Designing a minibinder against a Rap1a immunity protein domain

The target is a Rap1a immunity protein domain-containing protein from Rhodobacterales, and the sequence used may be just one domain of it. Its site is mostly helical, with loops contributing aromatic and charged side chains. The binder is a 68-residue, three-helix miniprotein. Every structure and binding outcome here comes from computation, not measurement.

Target sequence: MSAICAIYPQESAAEGFTGSEFTEWSEAGQNNYIETSVTMAGMVFSQTHPSVATCINYWYFASASGDSEVKMIRDTVEQYNTAHPSGVILAVILRECPLDS

Starting binder: MSKREFKKIKEQFKEFFKVLLKALKKIQKAEDKAKKKGKSKDEELEEIIEVLEENLAEKMDDFARRFA

Co-folded model of the target and the binder:
Amino acid sequence: MSAICAIYPQESAAEGFTGSEFTEWSEAGQNNYIETSVTMAGMVFSQTHPSVATCINYWYFASASGDSEVKMIRDTVEQYNTAHPSGVILAVILRECPLDS
Amino acid sequence: MSKREFKKIKEQFKEFFKVLLKALKKIQKAEDKAKKKGKSKDEELEEIIEVLEENLAEKMDDFARRFA
Repeated sequence: MSAICAIYPQESAAEGFTGSEFTEWSEAGQNNYIETSVTMAGMVFSQTHPSVATCINYWYFASASGDSEVKMIRDTVEQYNTAHPSGVILAVILRECPLDS
Repeated sequence: MSKREFKKIKEQFKEFFKVLLKALKKIQKAEDKAKKKGKSKDEELEEIIEVLEENLAEKMDDFARRFA
């Protein structure tokens, strides 16, 4: 009889959506979520923190390699896949575009 | 997307952002602490994620449901 080191089963958390579920979406669906999230953040910050919104425009929207930014964000959500994707996306934005920028 | 639909989406994110603004002091403090302790960029990111999860979980779920 083999000894098995039991790992307690994890039930789905009541808090819901995580990066693990998000990364199962199609790439097009993931890209749409990210694009919408960054766009909305930029528009809301333009009203409250204009320097952050300006930074988002140069970092994300004006970049000639805009696809590489979306890929980096997808990869980051996968890296932190027990967290909510919206939280990871917003954290990436604030790391790239600090509140005092 | 029509101008009316865009305005509705903007209003929905306004509540999310309002709660985010309350968390901004904690986020700024986490960034300052990470710089002082010489934490990596990944460690700084992890601390910001944790603050957002603690303060915005319900609003982040509401946002995600728009894509479900």

At the start, binder helix 1 runs past the target's Met40, Val44, Thr48 and Leu99. Helix 2 lies along target Tyr80 and the stretch from Gly87 to Arg95, and helix 3 reaches target Phe17, Trp25, Tyr33 and His84. Each round makes replacements in the running best and is compared with it.

Round 1. F13E and L52I leave predicted affinity about as it is. In helix 1, binder Phe13 rests on target Met40, whereas glutamate finds no lasting partner. In helix 2, Ile52 covers target Gly87, Leu90 and Ala91 just as leucine does, as suits a similarly sized hydrophobe. Binder Phe16 and Leu20 also let go of target Leu90, apparently at little net cost. The starting design stays.

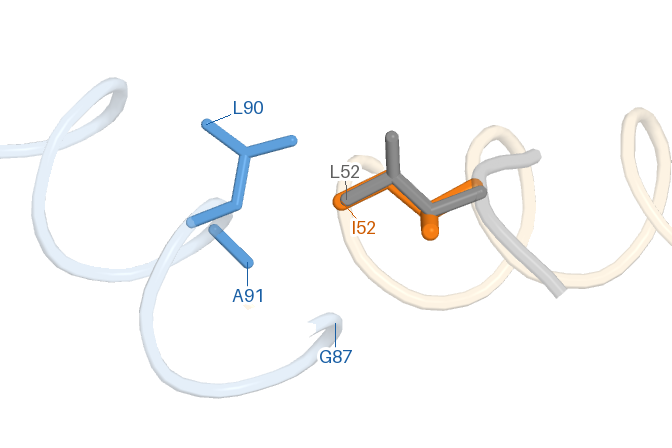
L52I beside target Gly87, Leu90 and Ala91, with the old side chain gray, the new one orange and target residues blue. Dashes in these pictures mark polar contacts in a single prediction; some don't hold up in repeat predictions, and the text doesn't count them.

Round 2. The binder is changed by F17K and F67L, with no real net effect on modelled binding. Lys17 in helix 1 keeps the phenylalanine's contact with target Val44 and adds a hydrogen bond to target Gln47. In helix 3, binder Phe67 lies against target Trp25, Asn32, Tyr33 and Thr36, but leucine reaches only Thr36. Gains along helix 1 may offset that loss. Neither replacement is kept.

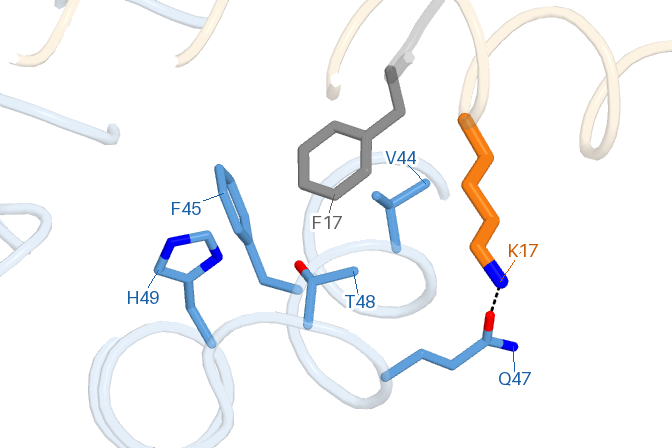
F17K with target Val44, Phe45, Gln47, Thr48 and His49.

Round 3. With F6Y and L52I, binding drops, per the model. No reliable bound arrangement emerges, so there are no new contacts to read. Binder Phe6 in helix 1 normally sits on target Met40 and Met43, where a hydroxyl could be awkward to bury. Since L52I is tolerated in round 1, F6Y is the likelier cause, though it is not tested alone.

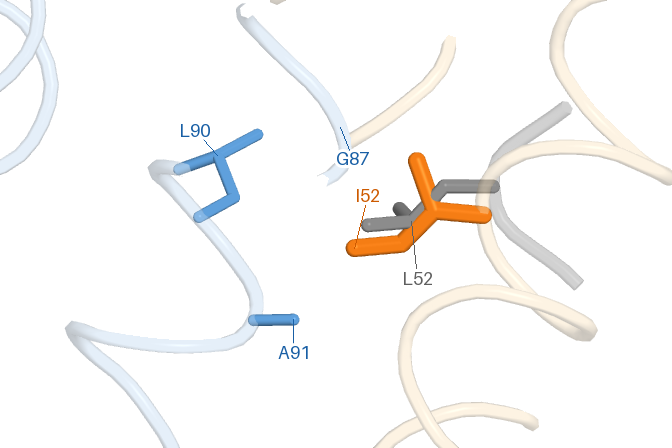
L52I with target Gly87, Leu90 and Ala91.

Round 4. When F16Y and F67A are applied, binding should weaken. The model cannot place this variant with confidence. Tyrosine adds a polar group where binder Phe16 meets target Leu90, and alanine removes the ring lying against target Trp25 and Tyr33. Leucine at 67 is tolerated in round 2, so some hydrophobic bulk may be enough there, but either replacement could be responsible.

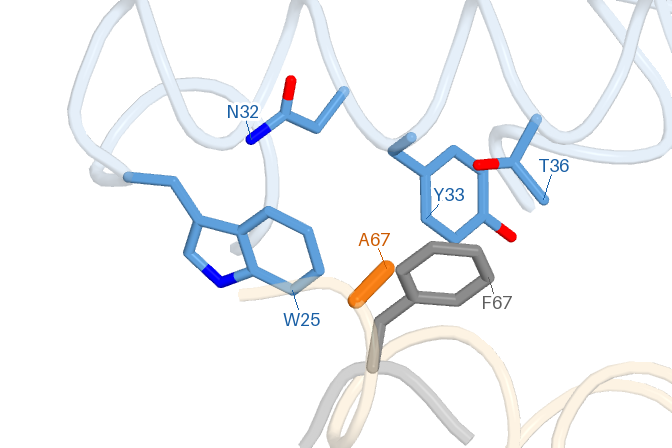
F67A with target Trp25, Asn32, Tyr33 and Thr36.

Round 5. K10A with F67H weakens predicted affinity. Again the placement is uncertain. Binder Lys10 in helix 1 has no stable target partner to lose, which points toward position 67. Histidine is smaller and more polar than phenylalanine, and plausibly suits target Trp25 and Tyr33 less well than phenylalanine or leucine does.

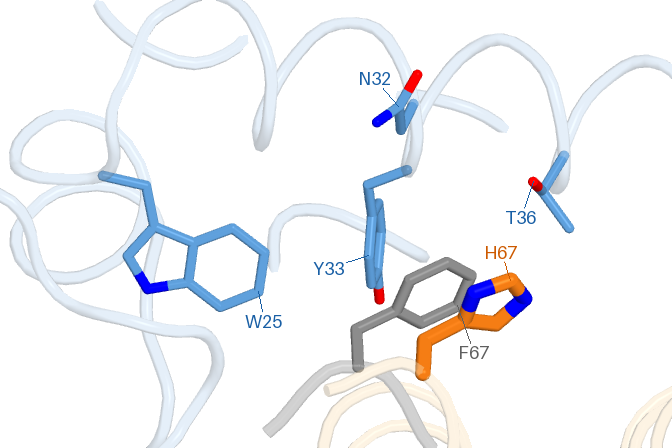
F67H with target Trp25, Asn32, Tyr33 and Thr36.

Round 6. The binder takes F6L and K41F, and a large impairment is predicted. No dependable complex is found. Leucine offers target Met40 and Met43 less surface than binder Phe6 does, while a rigid ring replaces the flexible Lys41 of helix 2 beside target Arg95. The old contacts don't explain the size of the drop. The starting design is still the running best.

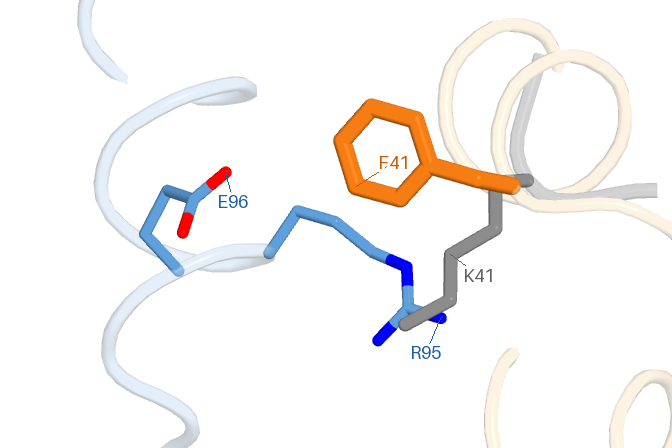
K41F with target Arg95 and Glu96.

Round 7. With L56A and A64Y, modelled binding rises. Binder position 56, in the loop before helix 3, has no persistent target contact as either residue. Ala64 in helix 3 touches target Phe17 and Tyr33, and tyrosine keeps these while extending to Trp25. A ring filling out this aromatic patch is the likely explanation, although a loop effect is possible. Helix 1 gives up some contact with target Met40 and Leu90. Both replacements enter the running best.

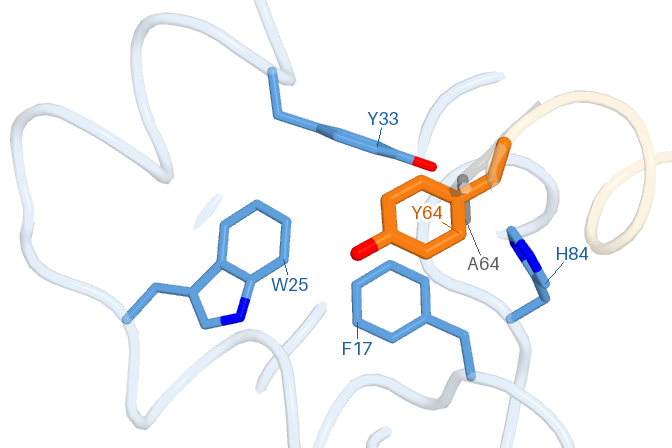
A64Y with target Phe17, Trp25, Tyr33 and His84.

Round 8. When F17W and L52F are applied, affinity is expected to fall. Binder Trp17 keeps target Val44 but trades Thr48 for Met43 and Gln47. Binder Phe52 spreads from target Gly87 and Leu90 onto His84 and Ser86. Meanwhile, binder Leu24 and Ile27 lose their hold around target Leu94 and Leu99. The larger rings may lever that end of helix 1 away, and neither is kept.

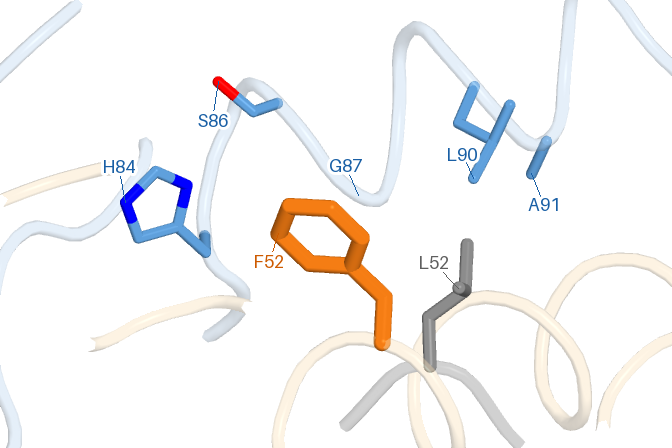
L52F with target His84, Ser86, Gly87, Leu90 and Ala91.

Round 9. L45E with E53L sharply weakens predicted affinity. The variant has no convincing bound structure. In helix 2, binder Leu45 nestles among target Tyr80, Ala91, Val92 and Arg95. Glutamate would put a charge in that largely nonpolar pocket, probably at a cost the nearby arginine cannot repay. Leucine at 53 also cannot make the side-chain hydrogen bond that binder Glu53 offers the backbone of target His84.

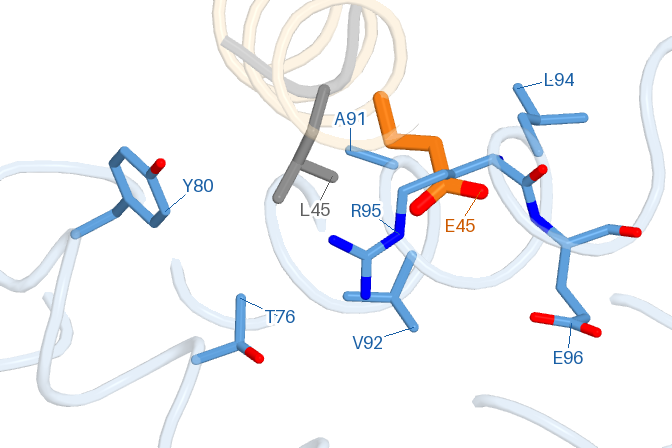
L45E, overlaid on the earlier design's pose, with target Thr76, Tyr80, Ala91, Val92, Leu94, Arg95 and Glu96.

Round 10. The binder is changed by Q28W and L45S, and computed binding suffers greatly. Its position on the target is again unresolved. Tryptophan adds considerable bulk where binder Gln28 of helix 1 touches target Leu99. Serine is small and polar, and would leave the pocket by target Tyr80 and Val92 underfilled. With round 9, this suggests that binder position 45 needs a substantial hydrophobe.

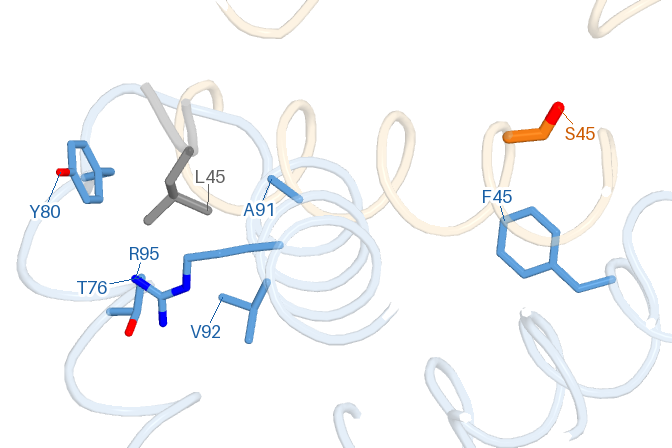
L45S, overlaid on the earlier design's pose, with target Phe45, Thr76, Tyr80, Ala91, Val92 and Arg95.

Round 11. With L45F and D61F, binding rises greatly, per the model. Binder Phe45 keeps the leucine's partners and also reaches target Thr76, apparently filling the pocket more fully. In helix 3, binder Asp61 touches target His84 and hydrogen-bonds to the backbone of target Phe17. Phenylalanine gives up that bond but lies against target Phe17, Trp25, Tyr33 and His84, a natural setting for a ring. The binder shifts, bringing its Phe16 and Leu20 onto target Val44. Both replacements join the running best, and their shares of the gain can't be separated here.

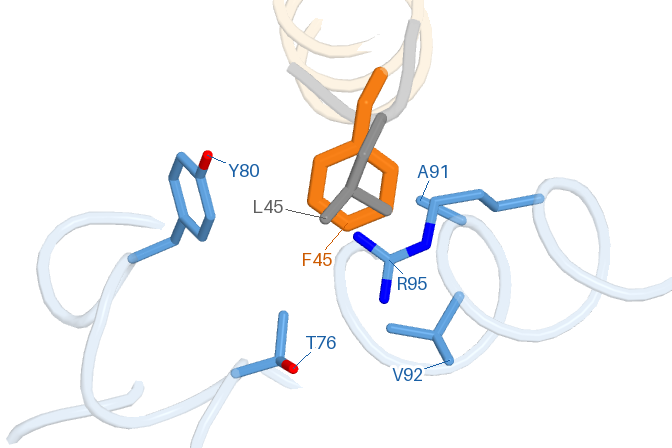
L45F with target Thr76, Tyr80, Ala91, Val92 and Arg95.

Round 12. When E53S and F63W are applied, binding should weaken. Binder Ser53 only grazes target Ala83, His84 and Gly87, and seems too short for the glutamate's hydrogen bond to the His84 backbone. In helix 3, Trp63 keeps target Met40 and adds Thr36. Farther away, binder Ile27 leaves target Leu94 and Leu99, and binder Lys35 loses its salt bridge to target Asp100. The running best stands.

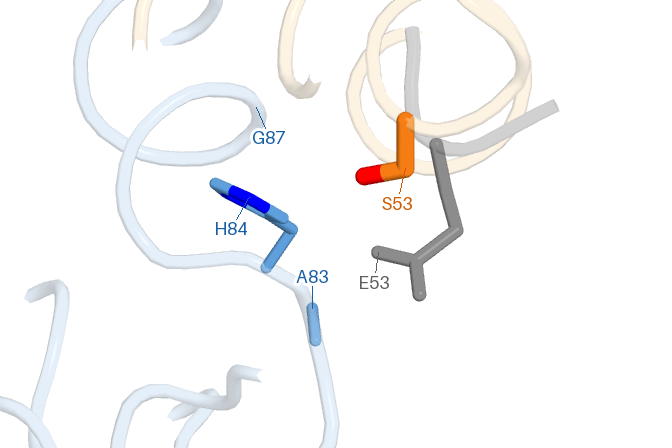
E53S with target Ala83, His84 and Gly87.

Round 13. F17K with F63W lowers predicted affinity. Binder Lys17 again touches target Val44 and hydrogen-bonds to Gln47, but drops the phenylalanine's contact with Thr48. Binder Trp63 simply stays on target Met40. The Ile27 and Lys35 contacts vanish as in round 12, making the shared tryptophan a suspect, especially as F17K is tolerated in round 2, albeit in a different background.

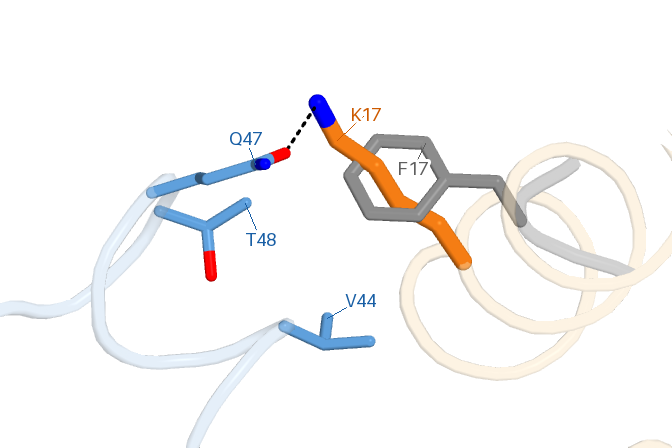
F17K with target Val44, Gln47 and Thr48.

Round 14. The binder takes F13Y and F61D, and a large loss of binding is predicted. Binder Tyr13 gains target Met43 and Val44, where phenylalanine now has no regular contact. Binder Asp61 hydrogen-bonds to target Tyr33 and touches His84, but the ring's packing on target Phe17, Trp25 and Tyr33 is gone. The Ile27 and Lys35 contacts go too, here without any tryptophan. This supports an important role for binder Phe61, though F13Y may contribute.

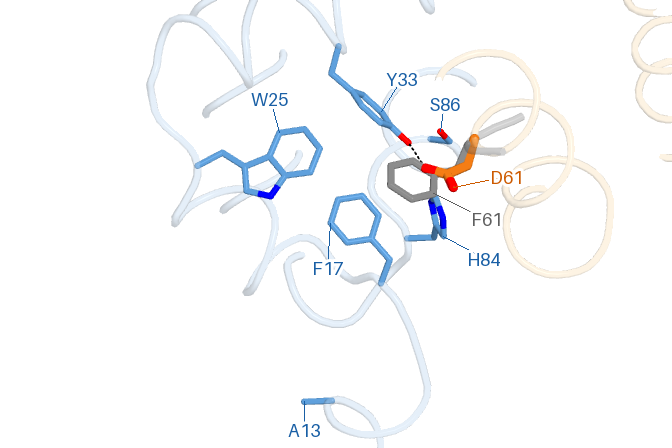
F61D with target Ala13, Phe17, Trp25, Tyr33, His84 and Ser86.

Round 15. With K35R and F45R, modelled binding drops steeply. No trustworthy complex results. Arginine at 35, in helix 1, could in principle preserve the salt bridge to target Asp100. At binder position 45, it would bring a positive charge into the hydrophobic pocket beside the equally positive target Arg95. That looks the likelier problem, and fits the glutamate and serine rounds.

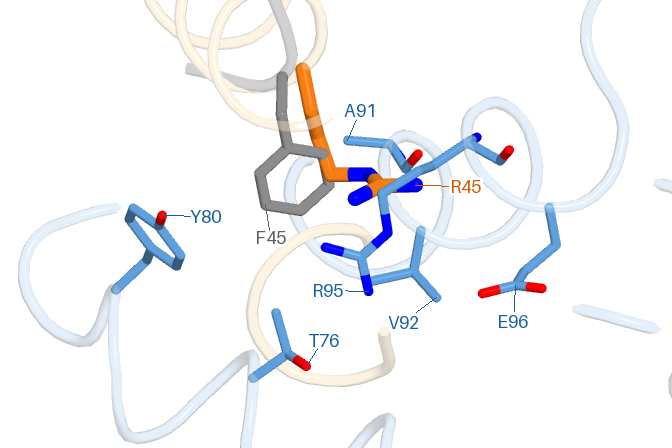
F45R, overlaid on the earlier design's pose, with target Thr76, Tyr80, Ala91, Val92, Arg95 and Glu96.

Round 16. When K35R and A57Y are applied, affinity is expected to decline. Binder Arg35 does keep the salt bridge to target Asp100. In helix 3, Ala57 sits against target His84, whereas tyrosine finds no consistent contact. The binder shifts, its Phe16 and Leu20 leave target Val44, and its Glu53 loses the backbone hydrogen bond. The tyrosine may be too large for this spot. Neither replacement is kept.

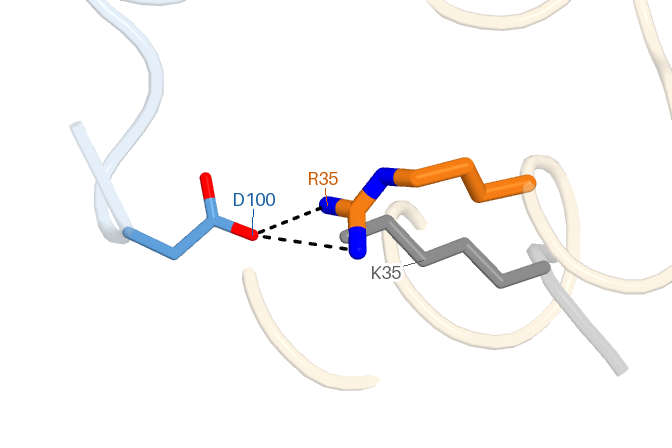
K35R with target Asp100.

The best design overall comes from round 11 and carries L45F, L56A, D61F and A64Y. It is predicted to bind far better than the start, with a confidently modelled interface.

Final binder: MSKREFKKIKEQFKEFFKVLLKALKKIQKAEDKAKKKGKSKDEEFEEIIEVLEENAAEKMFDFYRRFA

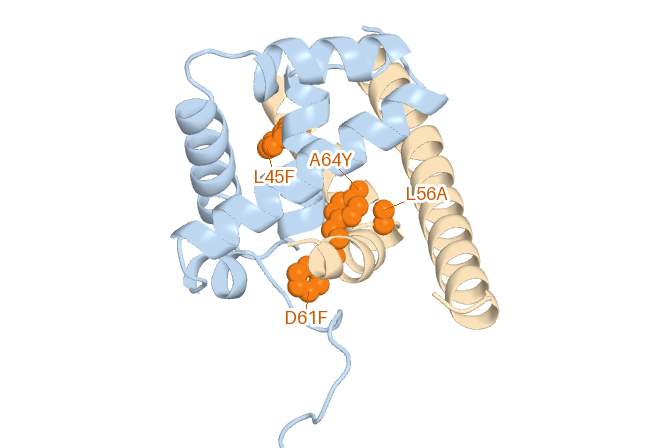
The whole final complex, with the target pale blue, the binder pale orange and side chains that differ from the start as orange spheres.

So what does this target want? Since replacements come in pairs, each preference is an inference, but the predictions most clearly favor large hydrophobic side chains in two places. One is the pocket formed by target Thr76, Tyr80, Ala91, Val92 and Arg95, best served here by phenylalanine at binder position 45. The other is the aromatic patch around target Phe17, Trp25, Tyr33 and His84, covered by binder Phe61 and Tyr64.

Around these anchors, the predictions favor a medium aliphatic residue at binder position 52, over target Gly87 and Leu90, and Glu53 and a small Ala57 beside target His84. Helix 1 appears best with hydrophobes against target Val44, Thr48, Leu94 and Leu99, and a positive charge at 35 facing target Asp100.

The predictions disfavor charged or small polar residues at binder position 45 and, in the starting design, alanine or histidine at 67. They also argue against bulk for its own sake: variants with larger rings at 17, 52, 57 or 63 all fare worse, and lose contacts elsewhere in the interface.